# Engineering a nanobody against MIX23

The target was protein MIX23 from *Bursaphelenchus*: MSDVPPVDCLDLSDFQRVINKLRDLEDKVSLRLNCELPTYSFPKNAKEICERFQKELAEIRRQRLNVMYNCLRENQQFVNLRKDKEEGQPLLTTIMGNLRFIRNEETVDEIIRAQTDQTANERCKKAELNP

The starting nanobody (VHH), numbered sequentially along its chain, was: QVQLQESGGGLVQAGDSLRLSCAASGRTFSTSYIGWFRQAPGKEREFVAASFTIPYYADSVKGRFTISRNNAKNTVYLQMNSLKPEDTAVYYCVAIVKVYDEAEDESRYVMYWGQGTQVTVSS

Co-folded model of the target and the binder:
Amino acid sequence: MSDVPPVDCLDLSDFQRVINKLRDLEDKVSLRLNCELPTYSFPKNAKEICERFQKELAEIRRQRLNVMYNCLRENQQFVNLRKDKEEGQPLLTTIMGNLRFIRNEETVDEIIRAQTDQTANERCKKAELNP
Amino acid sequence: QVQLQESGGGLVQAGDSLRLSCAASGRTFSTSYIGWFRQAPGKEREFVAASFTIPYYADSVKGRFTISRNNAKNTVYLQMNSLKPEDTAVYYCVAIVKVYDEAEDESRYVMYWGQGTQVTVSS
Repeated sequence: MSDVPPVDCLDLSDFQRVINKLRDLEDKVSLRLNCELPTYSFPKNAKEICERFQKELAEIRRQRLNVMYNCLRENQQFVNLRKDKEEGQPLLTTIMGNLRFIRNEETVDEIIRAQTDQTANERCKKAELNP
Repeated sequence: QVQLQESGGGLVQAGDSLRLSCAASGRTFSTSYIGWFRQAPGKEREFVAASFTIPYYADSVKGRFTISRNNAKNTVYLQMNSLKPEDTAVYYCVAIVKVYDEAEDESRYVMYWGQGTQVTVSS
């Protein structure tokens, strides 16, 4: 995936779809690491596998975090434009809900990333040091 | 299809300890991220701790709180030591579960929340 997928940030379902795809990609990369390391347990091969994994992970995460940041910004800008107007109150409630949801998704992402990093670092360290 | 039941909240003095429990029902306990969020009056919910293969903690509780899990009992525990008045909050048990969405032909993470248990720390 060379570019960030198009997303309608004011449509929470579309935001969810894109974030889910980018999380699924990370999970698939993590699964591949687990399959490759036991098969090729020589230190040089493990280092190459782990470096490739880190590069793929960084790119996926960069794309996913950009989507989250941009969508948070876009929804916040919408709120800022309308908070002083009575007619926008029901729509304002909807967009404020989007903000809470996106912030929650950032926290979930942080938790998942921390576990992925810890697991991958432990496996890569073990594979490189215990040939 | 995950249900969470918190227990162990209450009123304590600063410096005291308290242990929260979260009993989970459902087949995904051992493959789920289960943890704790809290919400103080007038503040947004904030992350406290989560457990899957290793524990992960918010900076504000690191060293004072310990999360553990007992897979045989489908239960996650939060041991809270050296409690401070700023720890006063409703504590929610949360499960983060990876679910296959047949309509989208992809997996996604879904959060399940308990009803919360009140922890009050008086000075």

All structures and binding outcomes described here were predicted in silico, and none was measured.

## Design 1

The nanobody carrying Thr53→Glu + Ile54→Gly + Lys98→Arg + Glu106→Tyr ranked worse than the starting sequence, which remained the incumbent. In CDR2, Glu53 traded hydrogen bonding with target Gln115 for Thr119, and Gly54 lost the packing against target Gln118. In CDR3, Arg98 paired with target Asp24 as well as Asp27, while Tyr106 replaced a salt bridge to target Lys21 with broader packing. The CDR2 losses may have outweighed the gains.

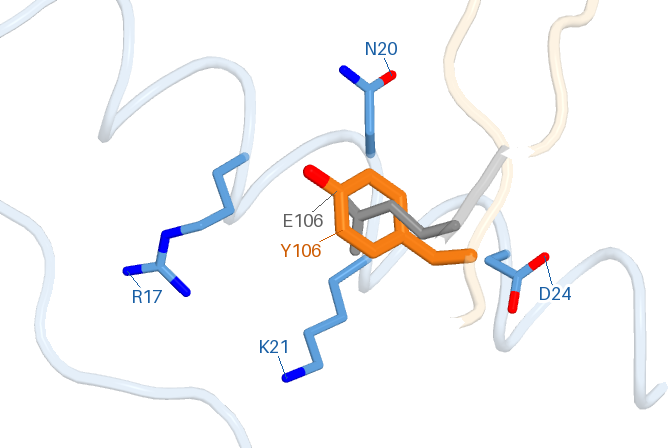
Glu106→Tyr, with the old side chain gray, the new one orange, and target Arg17, Asn20, Lys21 and Asp24 blue. These views use one predicted model apiece and draw its polar contacts as dashes; some don't hold up in repeat predictions, and the text doesn't count them.

## Design 2

With Thr53→Gly + Ile54→Gly + Lys98→Arg + Glu106→Tyr, predicted affinity fell steeply, and no reliable complex emerged. This design differed from the previous one only in having glycine rather than glutamate at position 53. Losing side-chain hydrogen bonding there, or loosening CDR2 with consecutive glycines, could explain the larger drop.

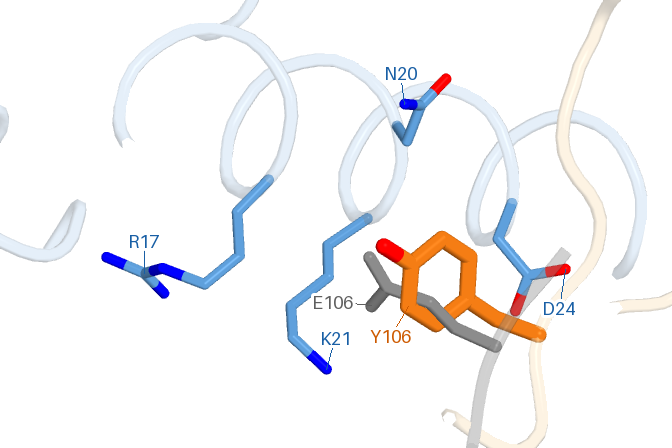
Glu106→Tyr beside target Arg17, Asn20, Lys21 and Asp24.

## Design 3

Tyr56→Arg + Ile96→Val was strongly disfavored by the calculation. In the incumbent, Tyr56 of CDR2 rested on target Ala114, and Ile96 of CDR3 on target Val108. The variant could not be placed with confidence, but a charge at one nonpolar contact and a shorter side chain at the other plausibly spoiled the fit.

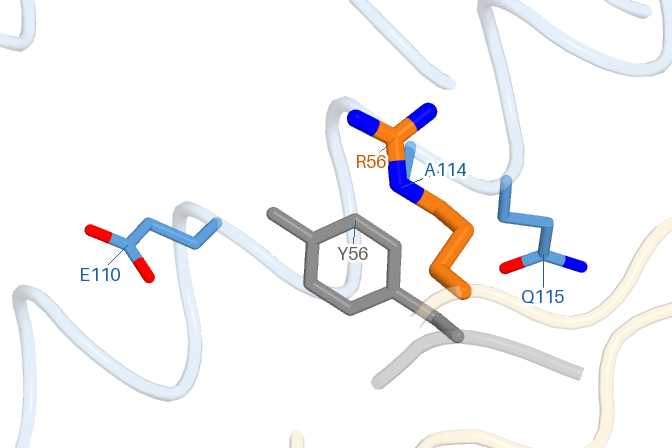
Tyr56→Arg near target Glu110, Ala114 and Gln115.

## Design 4

Phe52→Thr + Thr53→Ser + Glu106→Tyr + Arg108→Lys ranked better and became the incumbent. Phe52 had only grazed target Gln115, whereas the smaller Thr52 settled against it. Ser53 kept the hydrogen bonding to Gln115, the backbone at binder positions 53 and 54 now bonded to target Gln118, and Tyr56 gained a hydrogen bond to target Glu110. Less bulk may have let CDR2 sit better on this helix.

In CDR3, Tyr106 exchanged the salt bridge to target Lys21 for packing against Asn20 and Asp24, and Lys108 preserved the contact with target Asn20. No substitution could be credited individually.

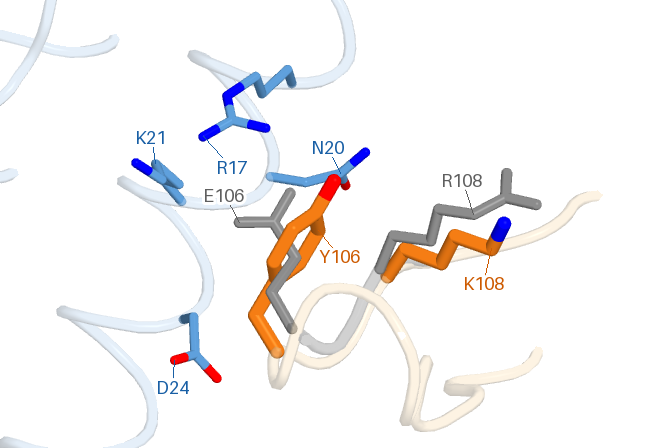
Glu106→Tyr + Arg108→Lys facing target Arg17, Asn20, Lys21 and Asp24.

## Design 5

Tyr33→Arg + Ile54→Val + Ser107→Arg + Tyr109→Arg was predicted to bind far more weakly than the incumbent, and its geometry was uncertain. Tyr33 of CDR1 had lain against target Gln115. Tyr109 of CDR3 had touched target Arg23 and Ile112 while hydrogen-bonding to Asp27. Arginine was probably a poor replacement for a ring lying between a positive residue and a nonpolar one.

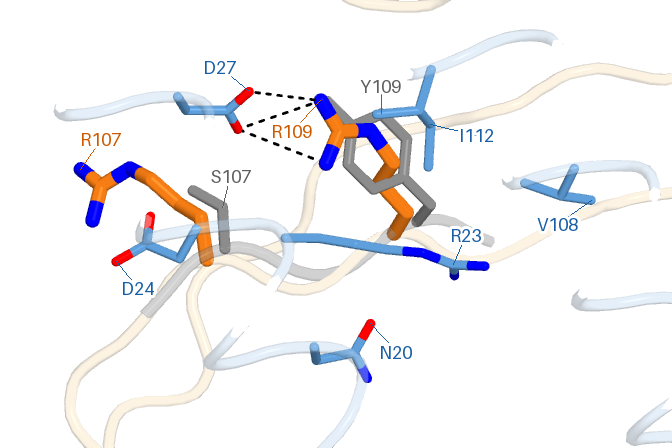
Ser107→Arg + Tyr109→Arg with target Asn20, Arg23, Asp24, Asp27, Val108 and Ile112.

## Design 6

Predicted affinity rose with Glu102→Asp + Ser107→Gly, and both CDR3 substitutions were carried forward. Ser107 had merely brushed target Asn20 and Asp24, but Gly107 formed a backbone hydrogen bond to Asp24, which also gained a salt bridge from binder Lys98. Glycine's conformational freedom may have let the loop approach this acidic patch. Position 102 made no lasting contact before or after, although an indirect contribution remained possible.

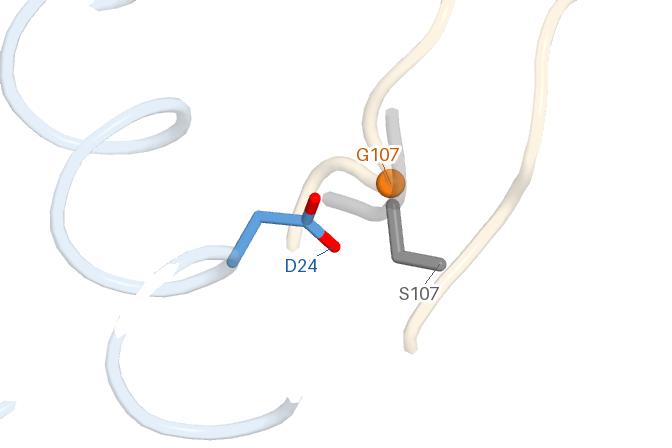
Ser107→Gly next to target Asp24.

## Design 7

Ile54→Asn + Tyr56→Trp + Gly107→Asn + Tyr109→Phe underperformed badly in silico, yielding no dependable structure. Phenylalanine lacked the hydroxyl with which Tyr109 had bonded to target Asp27, and tryptophan enlarged the ring that had fitted against target Glu110 and Ala114. The asparagines may also have disturbed the contacts with target Gln118 and Asp24. Preserving aromatic character was not enough in this combination.

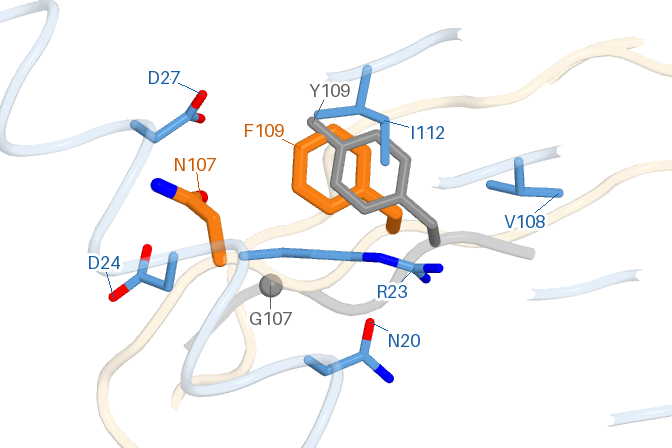
Gly107→Asn + Tyr109→Phe among target Asn20, Arg23, Asp24, Asp27, Val108 and Ile112.

## Design 8

The combination Tyr33→Arg + Ile54→Leu + Tyr56→Asp + Ile96→Tyr ranked far worse. The replaced residues had lined one target helix: Tyr33 at Ile111 and Gln115, Ile54 at Gln118, Tyr56 at Glu110 and Ala114, and Ile96 at Val108. The new contacts were unresolved, but Asp56 could have repelled target Glu110, and Tyr96 could have crowded target Val108.

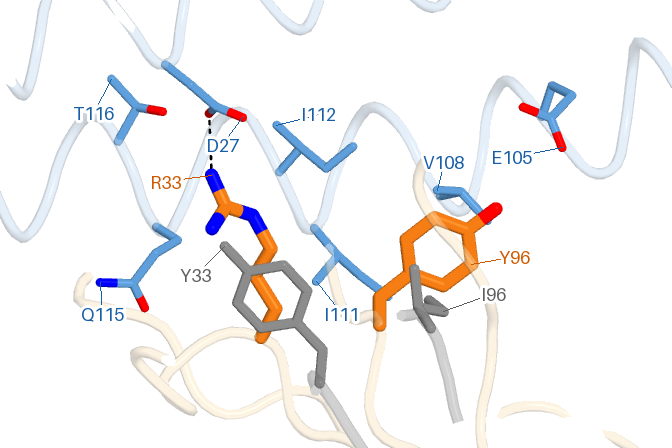
Tyr33→Arg + Ile96→Tyr with target residues including Val108, Ile111, Ile112 and Gln115.

## Design 9

Tyr56→Glu + Thr52→Gly + Lys98→Pro + Asp105→Lys made predicted affinity fall sharply and left the binding mode undefined. Proline could not reproduce the salt bridges from Lys98 to target Asp24 and Asp27, and may have distorted CDR3. Glu56 introduced a like charge near target Glu110, while Gly52 removed the side chain that had met target Gln115. Asp105 had only skimmed target Asp24 and Lys28, so its charge reversal was harder to interpret.

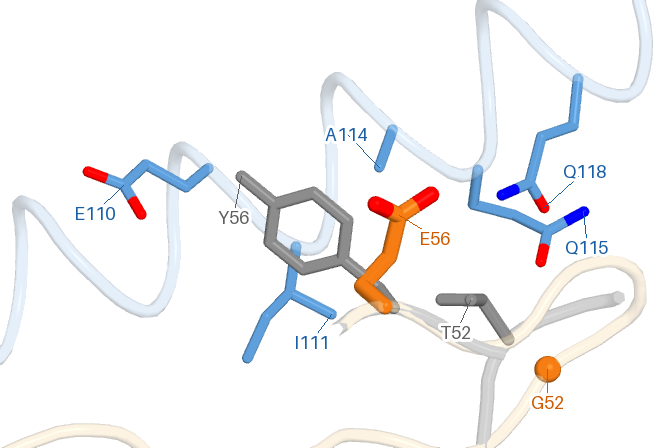
Thr52→Gly + Tyr56→Glu, overlaid on the incumbent's pose, with target Glu110, Ile111, Ala114, Gln115 and Gln118.

## Design 10

The calculation strongly disfavored Ser53→Asp + Tyr106→Trp. Where Ser53 had hydrogen-bonded to target Gln115, Asp53 hardly reached it, and neighboring Ile54 lost its backbone hydrogen bond to target Gln118. Trp106 retained the packing against target Asn20, Lys21 and Asp24 and extended it to Arg17. The contacts therefore pointed to CDR2 as the likelier source of the loss.

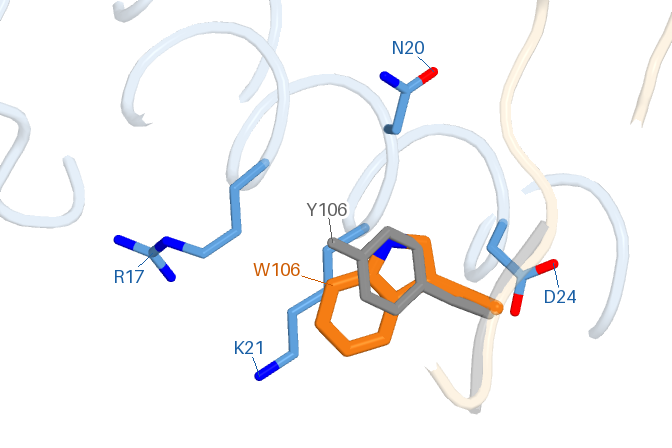
Tyr106→Trp beside target Arg17, Asn20, Lys21 and Asp24.

## Design 11

A design with Ser53→Thr + Tyr106→His was predicted to bind more weakly. Thr53 kept the hydrogen bonding to target Gln115 and added a backbone bond to Gln118. His106 touched the same target residues as tyrosine had, and framework Glu44 came into contact with target Arg100. These contacts did not explain the decline.

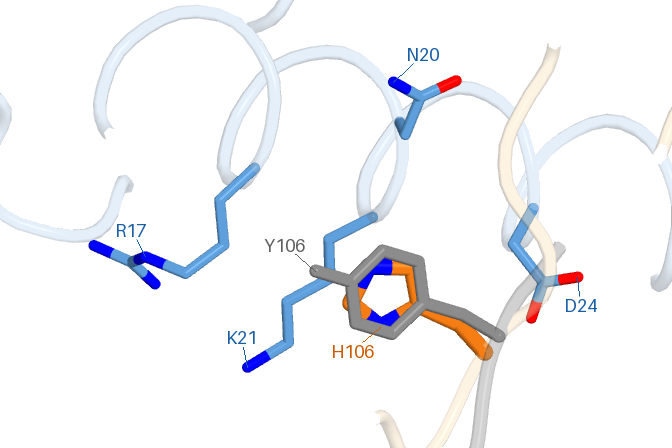
Tyr106→His beside target Arg17, Asn20, Lys21 and Asp24.

## Design 12

Tyr33→Leu + Tyr56→Lys + Lys98→Ser + Tyr109→Leu ranked much worse, with no trustworthy placement on the target. Serine could not replace the salt bridges from Lys98 to target Asp24 and Asp27, nor leucine the hydrogen bond from Tyr109 to Asp27. The acidic patch was probably left short of partners, while every CDR also lost an aromatic contact.

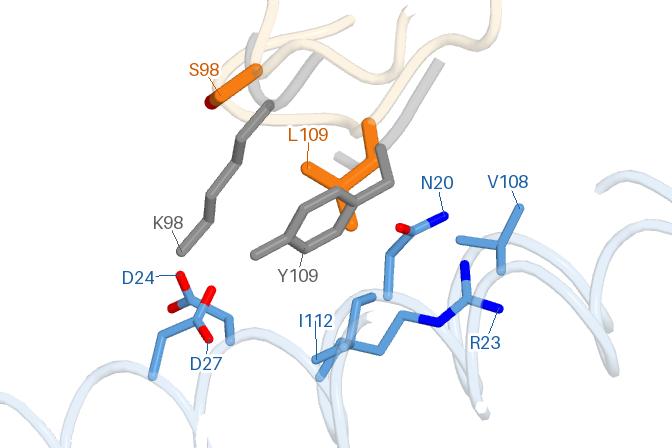
Lys98→Ser + Tyr109→Leu, overlaid on the incumbent's pose, with target residues including Arg23, Asp24, Asp27 and Ile112.

## Design 13

After Thr52→Leu + Tyr106→Phe + Gly107→Val + Tyr109→Ile, predicted affinity fell by a wide margin, and no clear bound arrangement was found. Branched valine may have resisted the conformation that let Gly107 bond to target Asp24. Isoleucine offered neither the flat ring that Tyr109 had laid against target Arg23 and Ile112 nor a hydroxyl for Asp27.

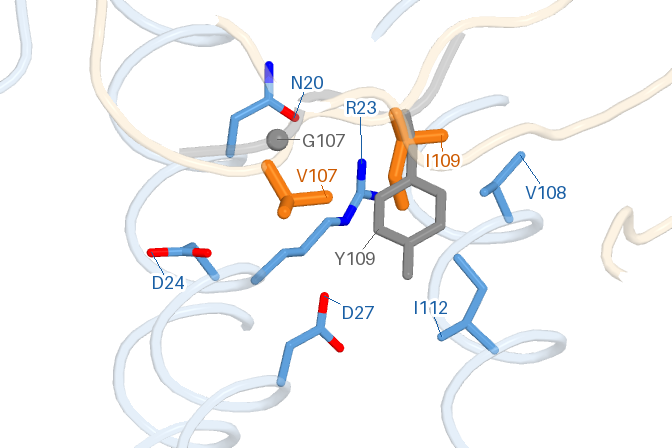
Gly107→Val + Tyr109→Ile with target Asn20, Arg23, Asp24, Asp27, Val108 and Ile112.

## Design 14

Ala50→Glu + Tyr56→Asp + Tyr106→Trp + Gly107→Lys greatly underperformed the incumbent in silico. Its own contacts were too uncertain to read. Ala50 of CDR2 had sat against target Ile111, a nonpolar site where a larger, charged side chain would probably be costly. The design also gave up the Tyr56 ring at target Glu110 and Ala114, and the glycine beside target Asp24.

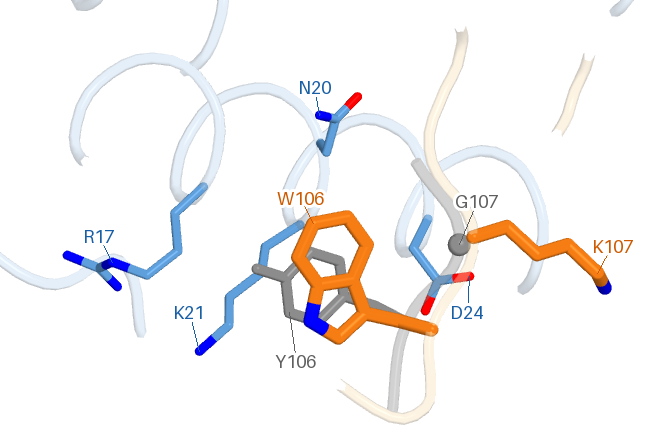
Tyr106→Trp + Gly107→Lys near target Arg17, Asn20, Lys21 and Asp24.

## Design 15

Tyr33→Asp + Tyr56→His + Gly107→Gln + Lys108→Thr was heavily disfavored by the calculation and gave no convincing complex. Asp33 put a charge where tyrosine had covered target Ile111 and Gln115, a likely penalty. The other substitutions altered residues touching target Ala114, Asp24 and Asn20, so the cause could not be localized.

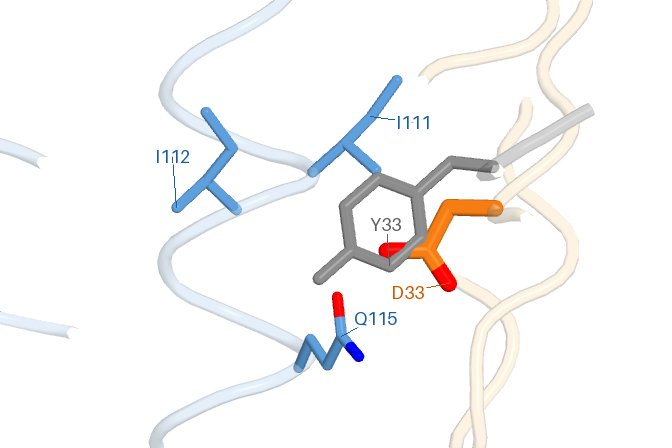
Tyr33→Asp facing target Ile111, Ile112 and Gln115.

## Design 16

With Thr31→Asp + Tyr33→Ile + Ile34→Met + Ser53→Gln, the nanobody was predicted to bind more tightly and replaced the incumbent. Gln53 gave up serine's side-chain hydrogen bond to target Gln115 but reached Thr119 and Glu122, while its backbone bonded to Gln115 and Gln118. A long, neutral amide apparently suited this polar stretch.

Ile33 maintained the packing against target Ile111 and Gln115. Elsewhere, binder Glu44, Ile96 and Tyr109 gained packing against target Arg100, Ile111 and Asp27, respectively. CDR1 positions 31 and 34 made no persistent target contact, although they may have contributed indirectly.

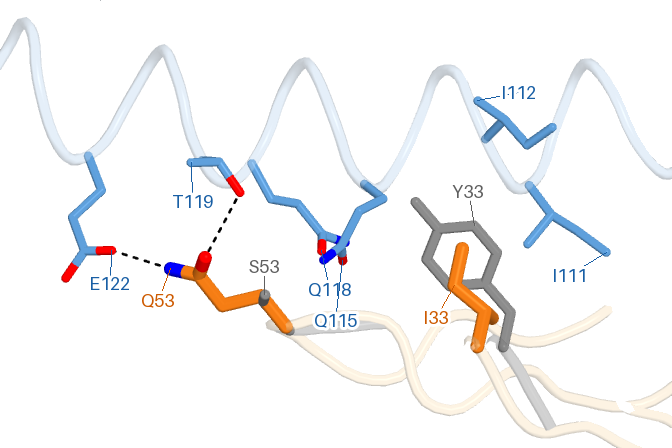
Tyr33→Ile + Ser53→Gln with target Ile111, Ile112, Gln115, Gln118, Thr119 and Glu122.

## What the predictions favored

Design 16 was the best overall and ranked far better than the start. It combined the substitutions of designs 4, 6 and 16, with Gln53 superseding Ser53.

Its sequence was: QVQLQESGGGLVQAGDSLRLSCAASGRTFSDSIMGWFRQAPGKEREFVAASTQIPYYADSVKGRFTISRNNAKNTVYLQMNSLKPEDTAVYYCVAIVKVYDDAEDYGKYVMYWGQGTQVTVSS

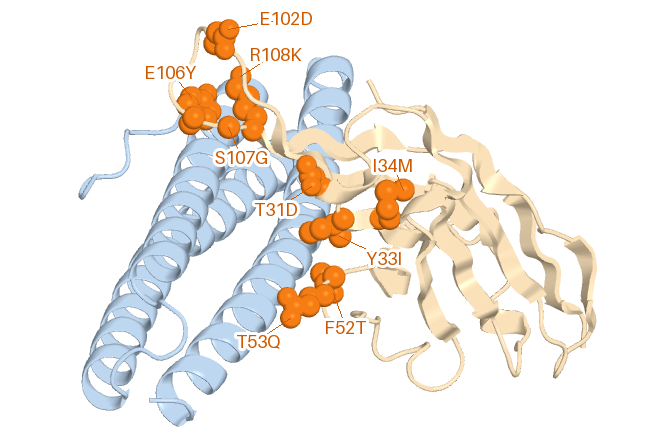
The final complex, with the target pale blue, the binder pale orange, and side chains that differ from the start as orange spheres.

The predictions favored a binder that covered the target helix around Thr107, Val108 and Ile111 with nonpolar side chains. Framework Phe37 and Phe47 supplied these, together with Ile33, Ala50, Ile96 and Met111. Farther along, target Gln115 to Glu122 was best matched by a compact Thr52, a long polar Gln53 and a nonpolar Ile54, supported by backbone hydrogen bonds.

Around target Asp24 and Asp27, the favored CDR3 offered a positive charge at 98, a tyrosine ring at 106, glycine at 107 and a hydrogen-bonding tyrosine at 109. In CDR2, tyrosine was also favored at 56, against target Glu110 and Ala114.

Every design that replaced binder Tyr56, Gly107 or Tyr109 ranked far worse, although none changed these residues alone. With the same caution, the predictions argued against charges beside target Ile111, glycine or an acidic residue at binder position 53, and loss of the positive charge at binder position 98.